# Variants of a minibinder against a Pirellulaceae histidine kinase

The target was a histidine kinase from Pirellulaceae, possibly a single domain of it.

Target sequence: MSSDDESADGPDDGSVVVFLSGDLMFASRVRAAAESAGLEFQLAASLPDRGGIEFVIVDLSTRSGAVDGLMDRCHQVCPGARVVAYGPHVQVARLDQAKQAGIPLVMTRGQFDRALGTLFDR

Starting binder: RREYVERLTRIMLRDFRQFRRDPGGRSPEGMRNLAEDAIVYFVSFKGLSREDALAVVEEALRRLAAE

Computed backbone of the complex, before any changes:
Amino acid sequence: MSSDDESADGPDDGSVVVFLSGDLMFASRVRAAAESAGLEFQLAASLPDRGGIEFVIVDLSTRSGAVDGLMDRCHQVCPGARVVAYGPHVQVARLDQAKQAGIPLVMTRGQFDRALGTLFDR
Amino acid sequence: RREYVERLTRIMLRDFRQFRRDPGGRSPEGMRNLAEDAIVYFVSFKGLSREDALAVVEEALRRLAAE
């Protein structure tokens, strides 16, 4: 049996948005946006070892440590996934940490909130 | 342990009450999704066993239904 380095599932059914956040109430809004775009939703503390991951979203206010090594793991587990981090605009160090970790899209909480309606459009 | 679980149950019940006021919480599916995410939250972020997380969430839902 080969390792769990499964290729990305591509655009087939069962694609998932992984939300790395401890903000349970905001998670419900992110789930609604994902499901509106036809994607499944999974709340997690760290990147799950599964196929079908199309988006990985990190809430820097509750899971800033999740950025450590995240891009390396994404390249192995979900190489085509779009990776996004967001955090409070006043926490410059956390936003910078996410950029230094190689996350291609880092935004403020307000920017993320405004983007949510179209973020998962494929 | 029991006092801790009871305190978390009361907090979760307050969150469930608040969520039911939102449009997503007025559907059984929305409440089930929140409950499922809450179990993940307690296990992954608060370090509860899955058994204790289920106990907190199920008891909070039971109390909510009794209101």

All structures were predicted, and each effect on binding was computed from the modelled complex rather than measured.

1. The first change was Asn33Gln, in the binder's second helix, where the asparagine lay against the target's Arg31. If I had to sum up its predicted effect briefly, it'd be far worse. The variant could not be placed on the target with confidence. Glutamine keeps the amide and adds only a methylene, so side-chain length may matter here, though the contacts don't explain so large a loss.

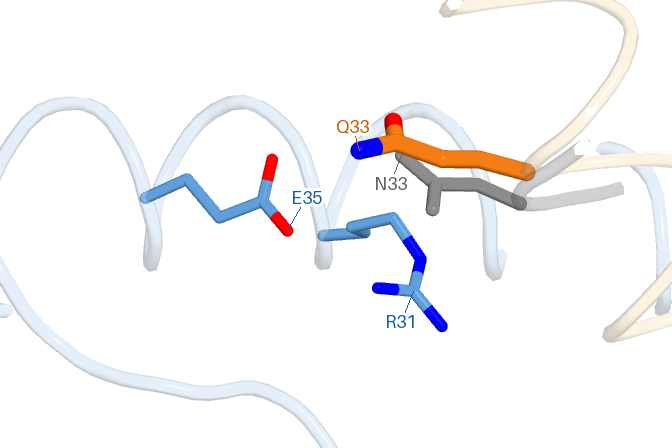
Asn33Gln, with the old side chain in gray, the new one in orange, and target residues Arg31 and Glu35 in blue. Throughout, dashed lines are the polar contacts of just the one model drawn; the description keeps to bonds found in a majority of the models.

2. Asp37Pro replaced a binder residue one turn further along, which formed a salt bridge with the target's Arg31 and touched its Leu43. Carrying this change, the binder was predicted to attach much less firmly. No reliable binding pose emerged. Proline removes the charge and lacks the backbone NH needed for a helical hydrogen bond, and either loss could have been responsible.

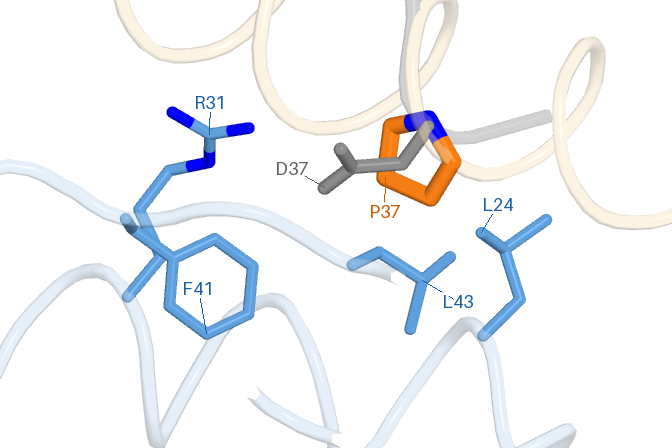
Asp37Pro, laid onto the earlier design's pose, with target residues Leu24, Arg31, Phe41 and Leu43.

3. Leu34Met changed a second-helix side chain that rested on the target's Leu24. It yielded a binder expected to grip about as firmly as the running best, which remained the starting design. The methionine touched the same Leu24, so one medium-sized hydrophobic residue apparently stood in for another.

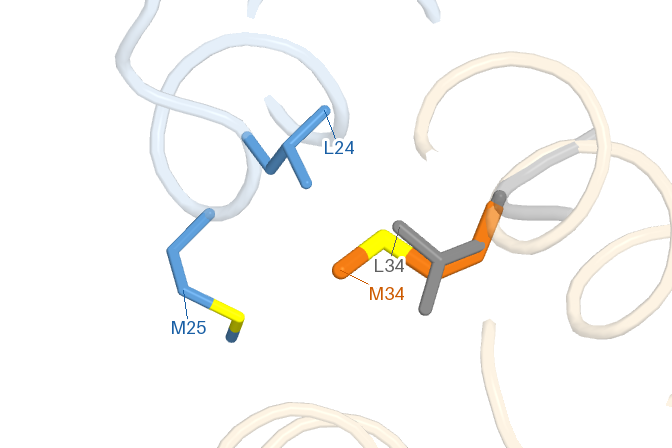
Leu34Met beside the target's Leu24 and Met25.

4. Tyr41Val put a small branched residue in the second helix, where the tyrosine had met Gly22 in a target loop. In short, the prediction was far better, and this variant became the running best. Val41 kept the contact with Gly22 and added the target's Leu24 and Leu43, while the binder's Met12 and Ala38 also came against Leu24. My reading is that the bulky ring had held the surfaces apart, and valine let both helices settle closer.

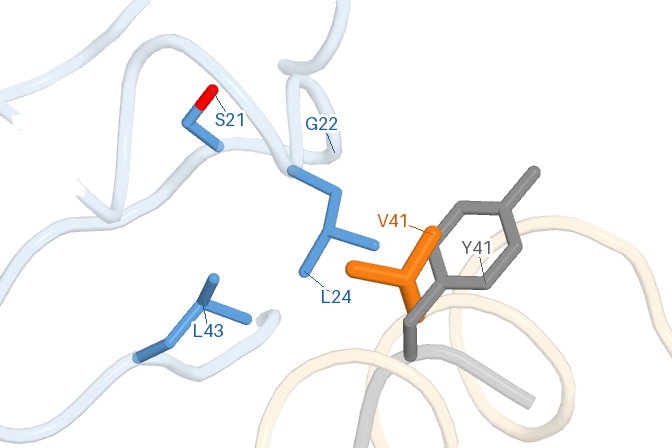
Tyr41Val among the target's Ser21, Gly22, Leu24 and Leu43.

5. Phe45Pro, made with Val41 in place, removed a second-helix ring that had lain across the target's Ser21, Gly22, Ala44, Ala45 and Arg63. With proline there, the binder was expected to hold on far more weakly. The model gave no trustworthy placement, probably because a broad packing surface was gone and the helix may have been distorted too.

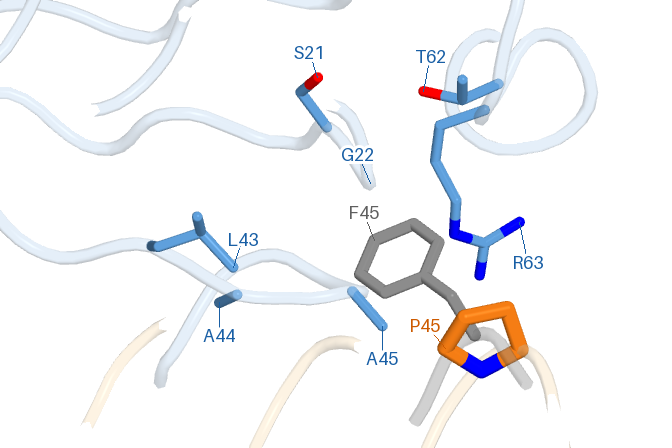
Phe45Pro, laid onto the earlier design's pose, near the target's Ser21, Gly22, Ala44, Ala45 and Arg63.

6. Leu34Ser exchanged a leucine that, in the running best, touched both Leu24 and Met25 on a target helix. This gave a binder with a much weaker predicted grip, and its position on the target became uncertain. Serine is short and polar, so it presumably could not cover those hydrophobic side chains.

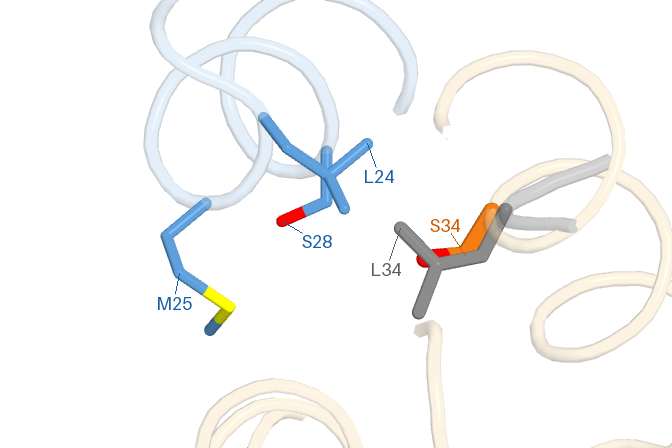
Leu34Ser with the target's Leu24, Met25 and Ser28.

7. Leu34Phe replaced the same leucine, over the target's Leu24 and Met25, with an aromatic residue. The computed verdict was much better, and Phe34 joined Val41 in the running best. The ring kept both contacts and extended to the target's Ser28, although Val41 lost touch with the target's Leu43. With methionine neutral and serine poor, the position seemed to need a hydrophobic group and to reward a broad one.

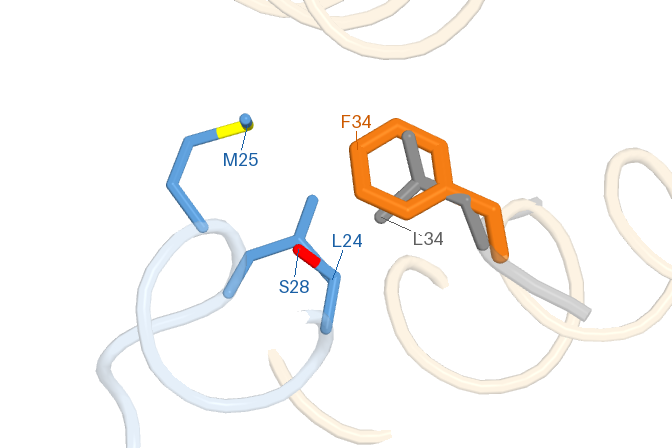
Leu34Phe with the target's Leu24, Met25 and Ser28.

8. Phe45Ile substituted a branched aliphatic residue for the ring that now covered the target's Ser21, Gly22, Ala45 and Arg63. Carrying it, the binder was predicted to attach less firmly. Isoleucine kept Ala45 and Arg63 but missed Ser21 and Gly22, probably for lack of reach. Elsewhere the binder's Met12, Asp15 and Phe34 parted from the target's Leu24, Met25 and Ser28, respectively. New contacts from Phe19 to the target's Met25 and from Val41 to its Leu43 evidently did not compensate.

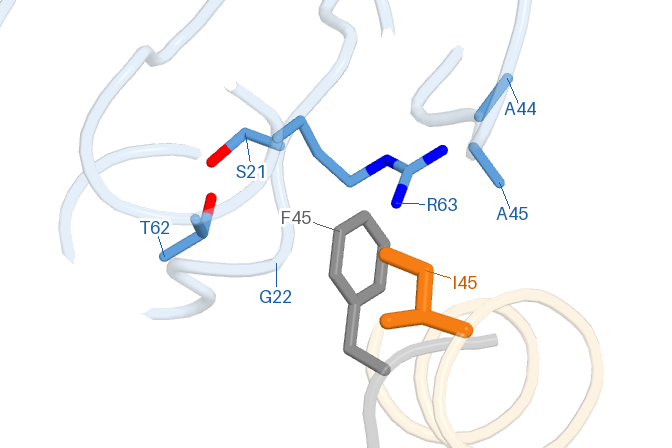
Phe45Ile near the target's Ser21, Gly22, Ala45 and Arg63.

9. Phe45Leu offered a different aliphatic shape to the same target patch of Ser21, Gly22, Ala45 and Arg63. In the model, the resulting binder gripped less firmly than the running best. Leucine also reached only Ala45 and Arg63, and the binder's Met12 again left the target's Leu24. Since leucine suits a helix well, the shared problem was more likely the missing ring than isoleucine's branching near the backbone.

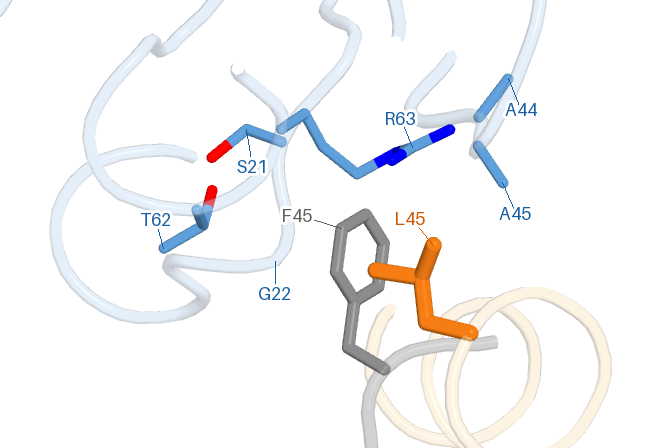
Phe45Leu near the target's Ser21, Gly22, Ala45 and Arg63.

10. Gln18Val+Phe34Val altered both binder helices. Gln18, in the first, had touched the target's Met25, while Phe34 had spanned its Leu24, Met25 and Ser28. I'd sum up the pair's predicted effect as far worse. Val18 still met Met25 and Val41 regained the target's Leu43, but Val34 only grazed Leu24. Losing the ring looked the likelier cause, though this variant did not separate the two changes.

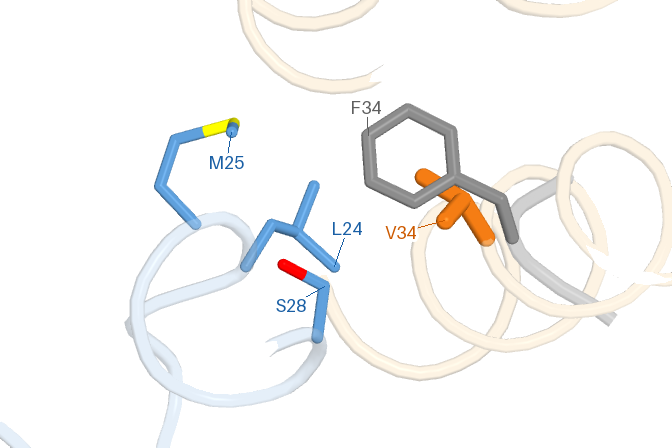
Phe34Val with the target's Leu24, Met25 and Ser28.

11. Gln18Val+Asp22Ser paired the same change beside the target's Met25 with one in a binder loop, where Asp22 had no consistent contact with the target. With both in place, the binder was expected to attach more firmly, and the pair was carried forward in the running best. Val18 lay against Met25, and Ser22 likewise made no lasting contact. Valine may suit methionine better than a polar amide does, or serine may have helped through the loop's shape or charge, so neither can take the credit alone. The result did add to the suspicion that Phe34Val had caused the previous loss.

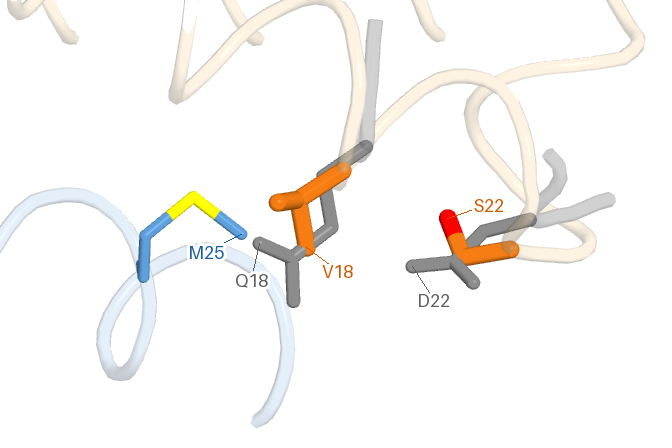
Gln18Val+Asp22Ser with the target's Met25.

12. Phe45Ile was then made in this new background, where the ring still touched the target's Ser21, Gly22, Ala45 and Arg63. It yielded a binder with a looser computed grip than the running best. Isoleucine again kept only Ala45 and Arg63. As before, the binder's Asp15 left Met25 and its Phe34 left Ser28, while Phe19 picked up the target's Met25 and Val41 its Leu43. The preference for the ring apparently held regardless of the changes at binder positions 18 and 22.

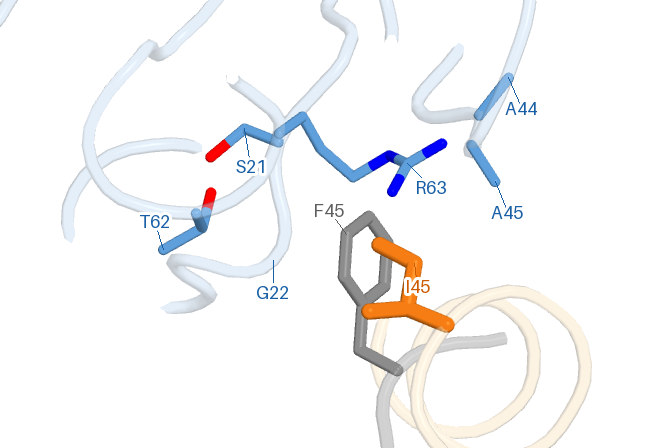
Phe45Ile beside the target's Ser21, Gly22, Ala45 and Arg63.

13. Phe19Trp enlarged a first-helix aromatic residue that sat against the target's Ser28. Put briefly, the prediction was much worse. Tryptophan still touched Ser28, and the binder's Phe45 even gained the target's Ala44, so the contacts don't account for the drop. The larger indole may have been awkward to accommodate, but that is a guess.

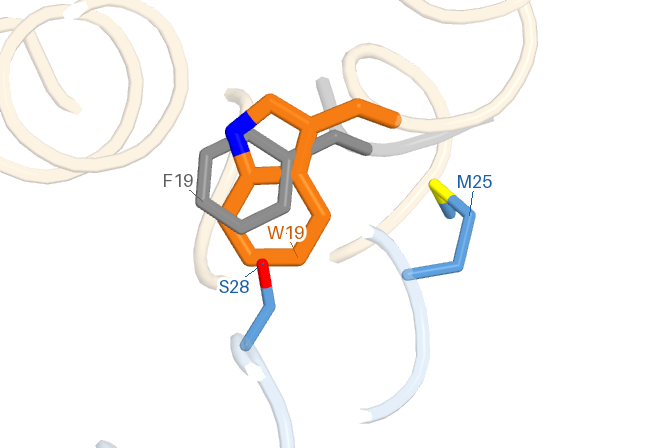
Phe19Trp beside the target's Met25 and Ser28.

14. Asp15Thr changed a first-helix residue that leaned on the target's Met25. Carrying threonine, the binder was modelled as holding less tightly. The Met25 contact survived, and the binder's Phe19, Val41 and Phe45 added the target's Met25, Leu43 and Ala44, respectively. These gains leave the loss unexplained. Perhaps the negative charge was useful, or the β-branched threonine sat less well in the helix.

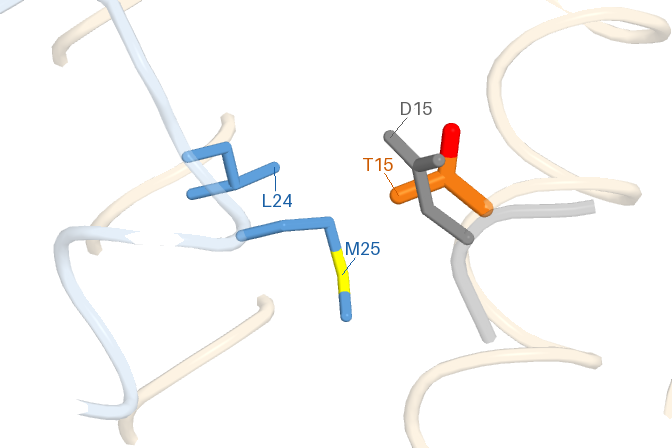
Asp15Thr beside the target's Leu24 and Met25.

15. Asp15Ser+Phe45Ala shortened both the aspartate on the target's Met25 and the aromatic side chain over its Ser21, Gly22, Ala45 and Arg63. Together they produced a binder predicted to grip far less firmly than the running best. The serine scarcely reached Met25, and the new alanine only brushed Arg63. Earlier variants suggested that both positions were sensitive, so both changes may have contributed, in unknown shares.

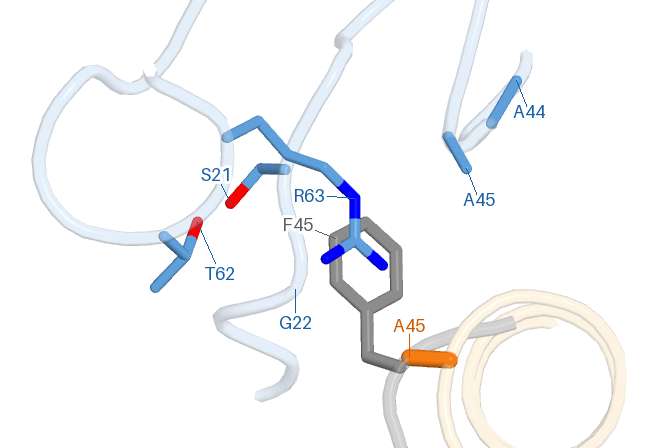
Phe45Ala near the target's Ser21, Gly22, Ala45 and Arg63.

16. Phe45Glu put a negative charge where the ring had contacted the target's Ser21, Gly22, Ala45 and Arg63. In a word, the predicted result was worse. Glutamate formed a salt bridge with Arg63 and touched Gly22, but gave up Ser21 and Ala45. The ion pair probably could not repay the lost packing and the cost of stripping water from a carboxylate.

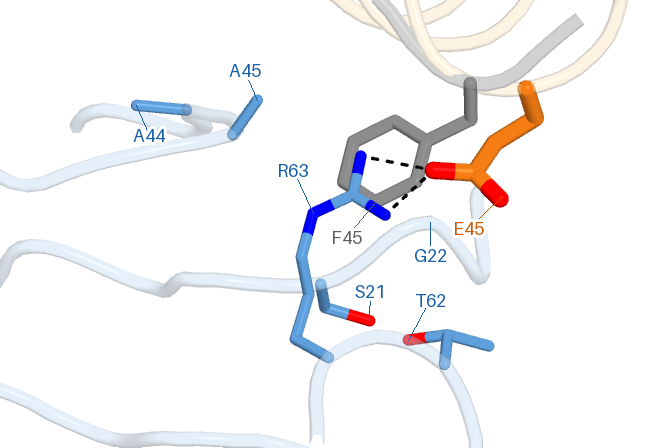
Phe45Glu near the target's Ser21, Gly22, Ala45 and Arg63.

The best design overall was variant 11, which carried Gln18Val+Asp22Ser+Leu34Phe+Tyr41Val relative to the start. It ranked far above the starting binder in predicted binding, and its interface was modelled with confidence.

Final binder: RREYVERLTRIMLRDFRVFRRSPGGRSPEGMRNFAEDAIVVFVSFKGLSREDALAVVEEALRRLAAE

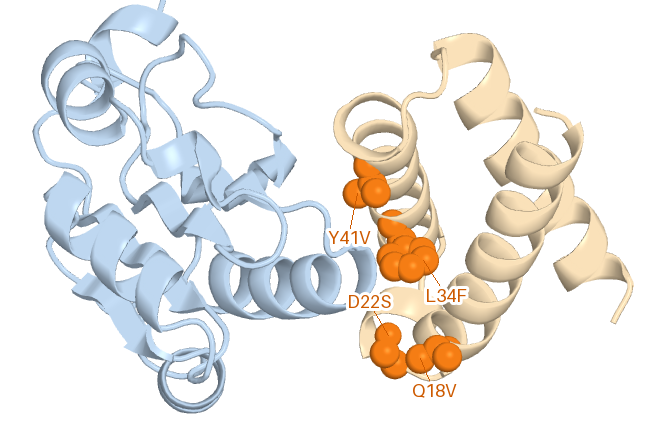
The whole final complex, with the target in pale blue, the binder in pale orange, and the side chains that differ from the start as orange spheres.

Against this target, the predictions favored a largely hydrophobic face carried by the binder's second helix. They preferred phenylalanine at position 34, over the target's Leu24, Met25 and Ser28, and again at 45, across its Ser21, Gly22, Ala45 and Arg63. Between those rings, position 41 did much better with a compact valine against the target's Gly22 and Leu24. The binder's Asn33 and Asp37 supplied a polar edge at the target's Arg31, the aspartate through a salt bridge. Its Met12 and Ala38 on the target's Leu24, and Val40 on Leu43, completed the packing but were never varied.

On the first helix, the predictions favored keeping Asp15 by the target's Met25 and Phe19 by its Ser28, while Val18 and the loop's Ser22 were supported only as a pair. They argued against proline in the second helix, small residues at 34, a bulky tyrosine at 41, and trading the ring at 45 for an aliphatic or acidic side chain. Even the conservative enlargements Asn33Gln and Phe19Trp carried large predicted costs.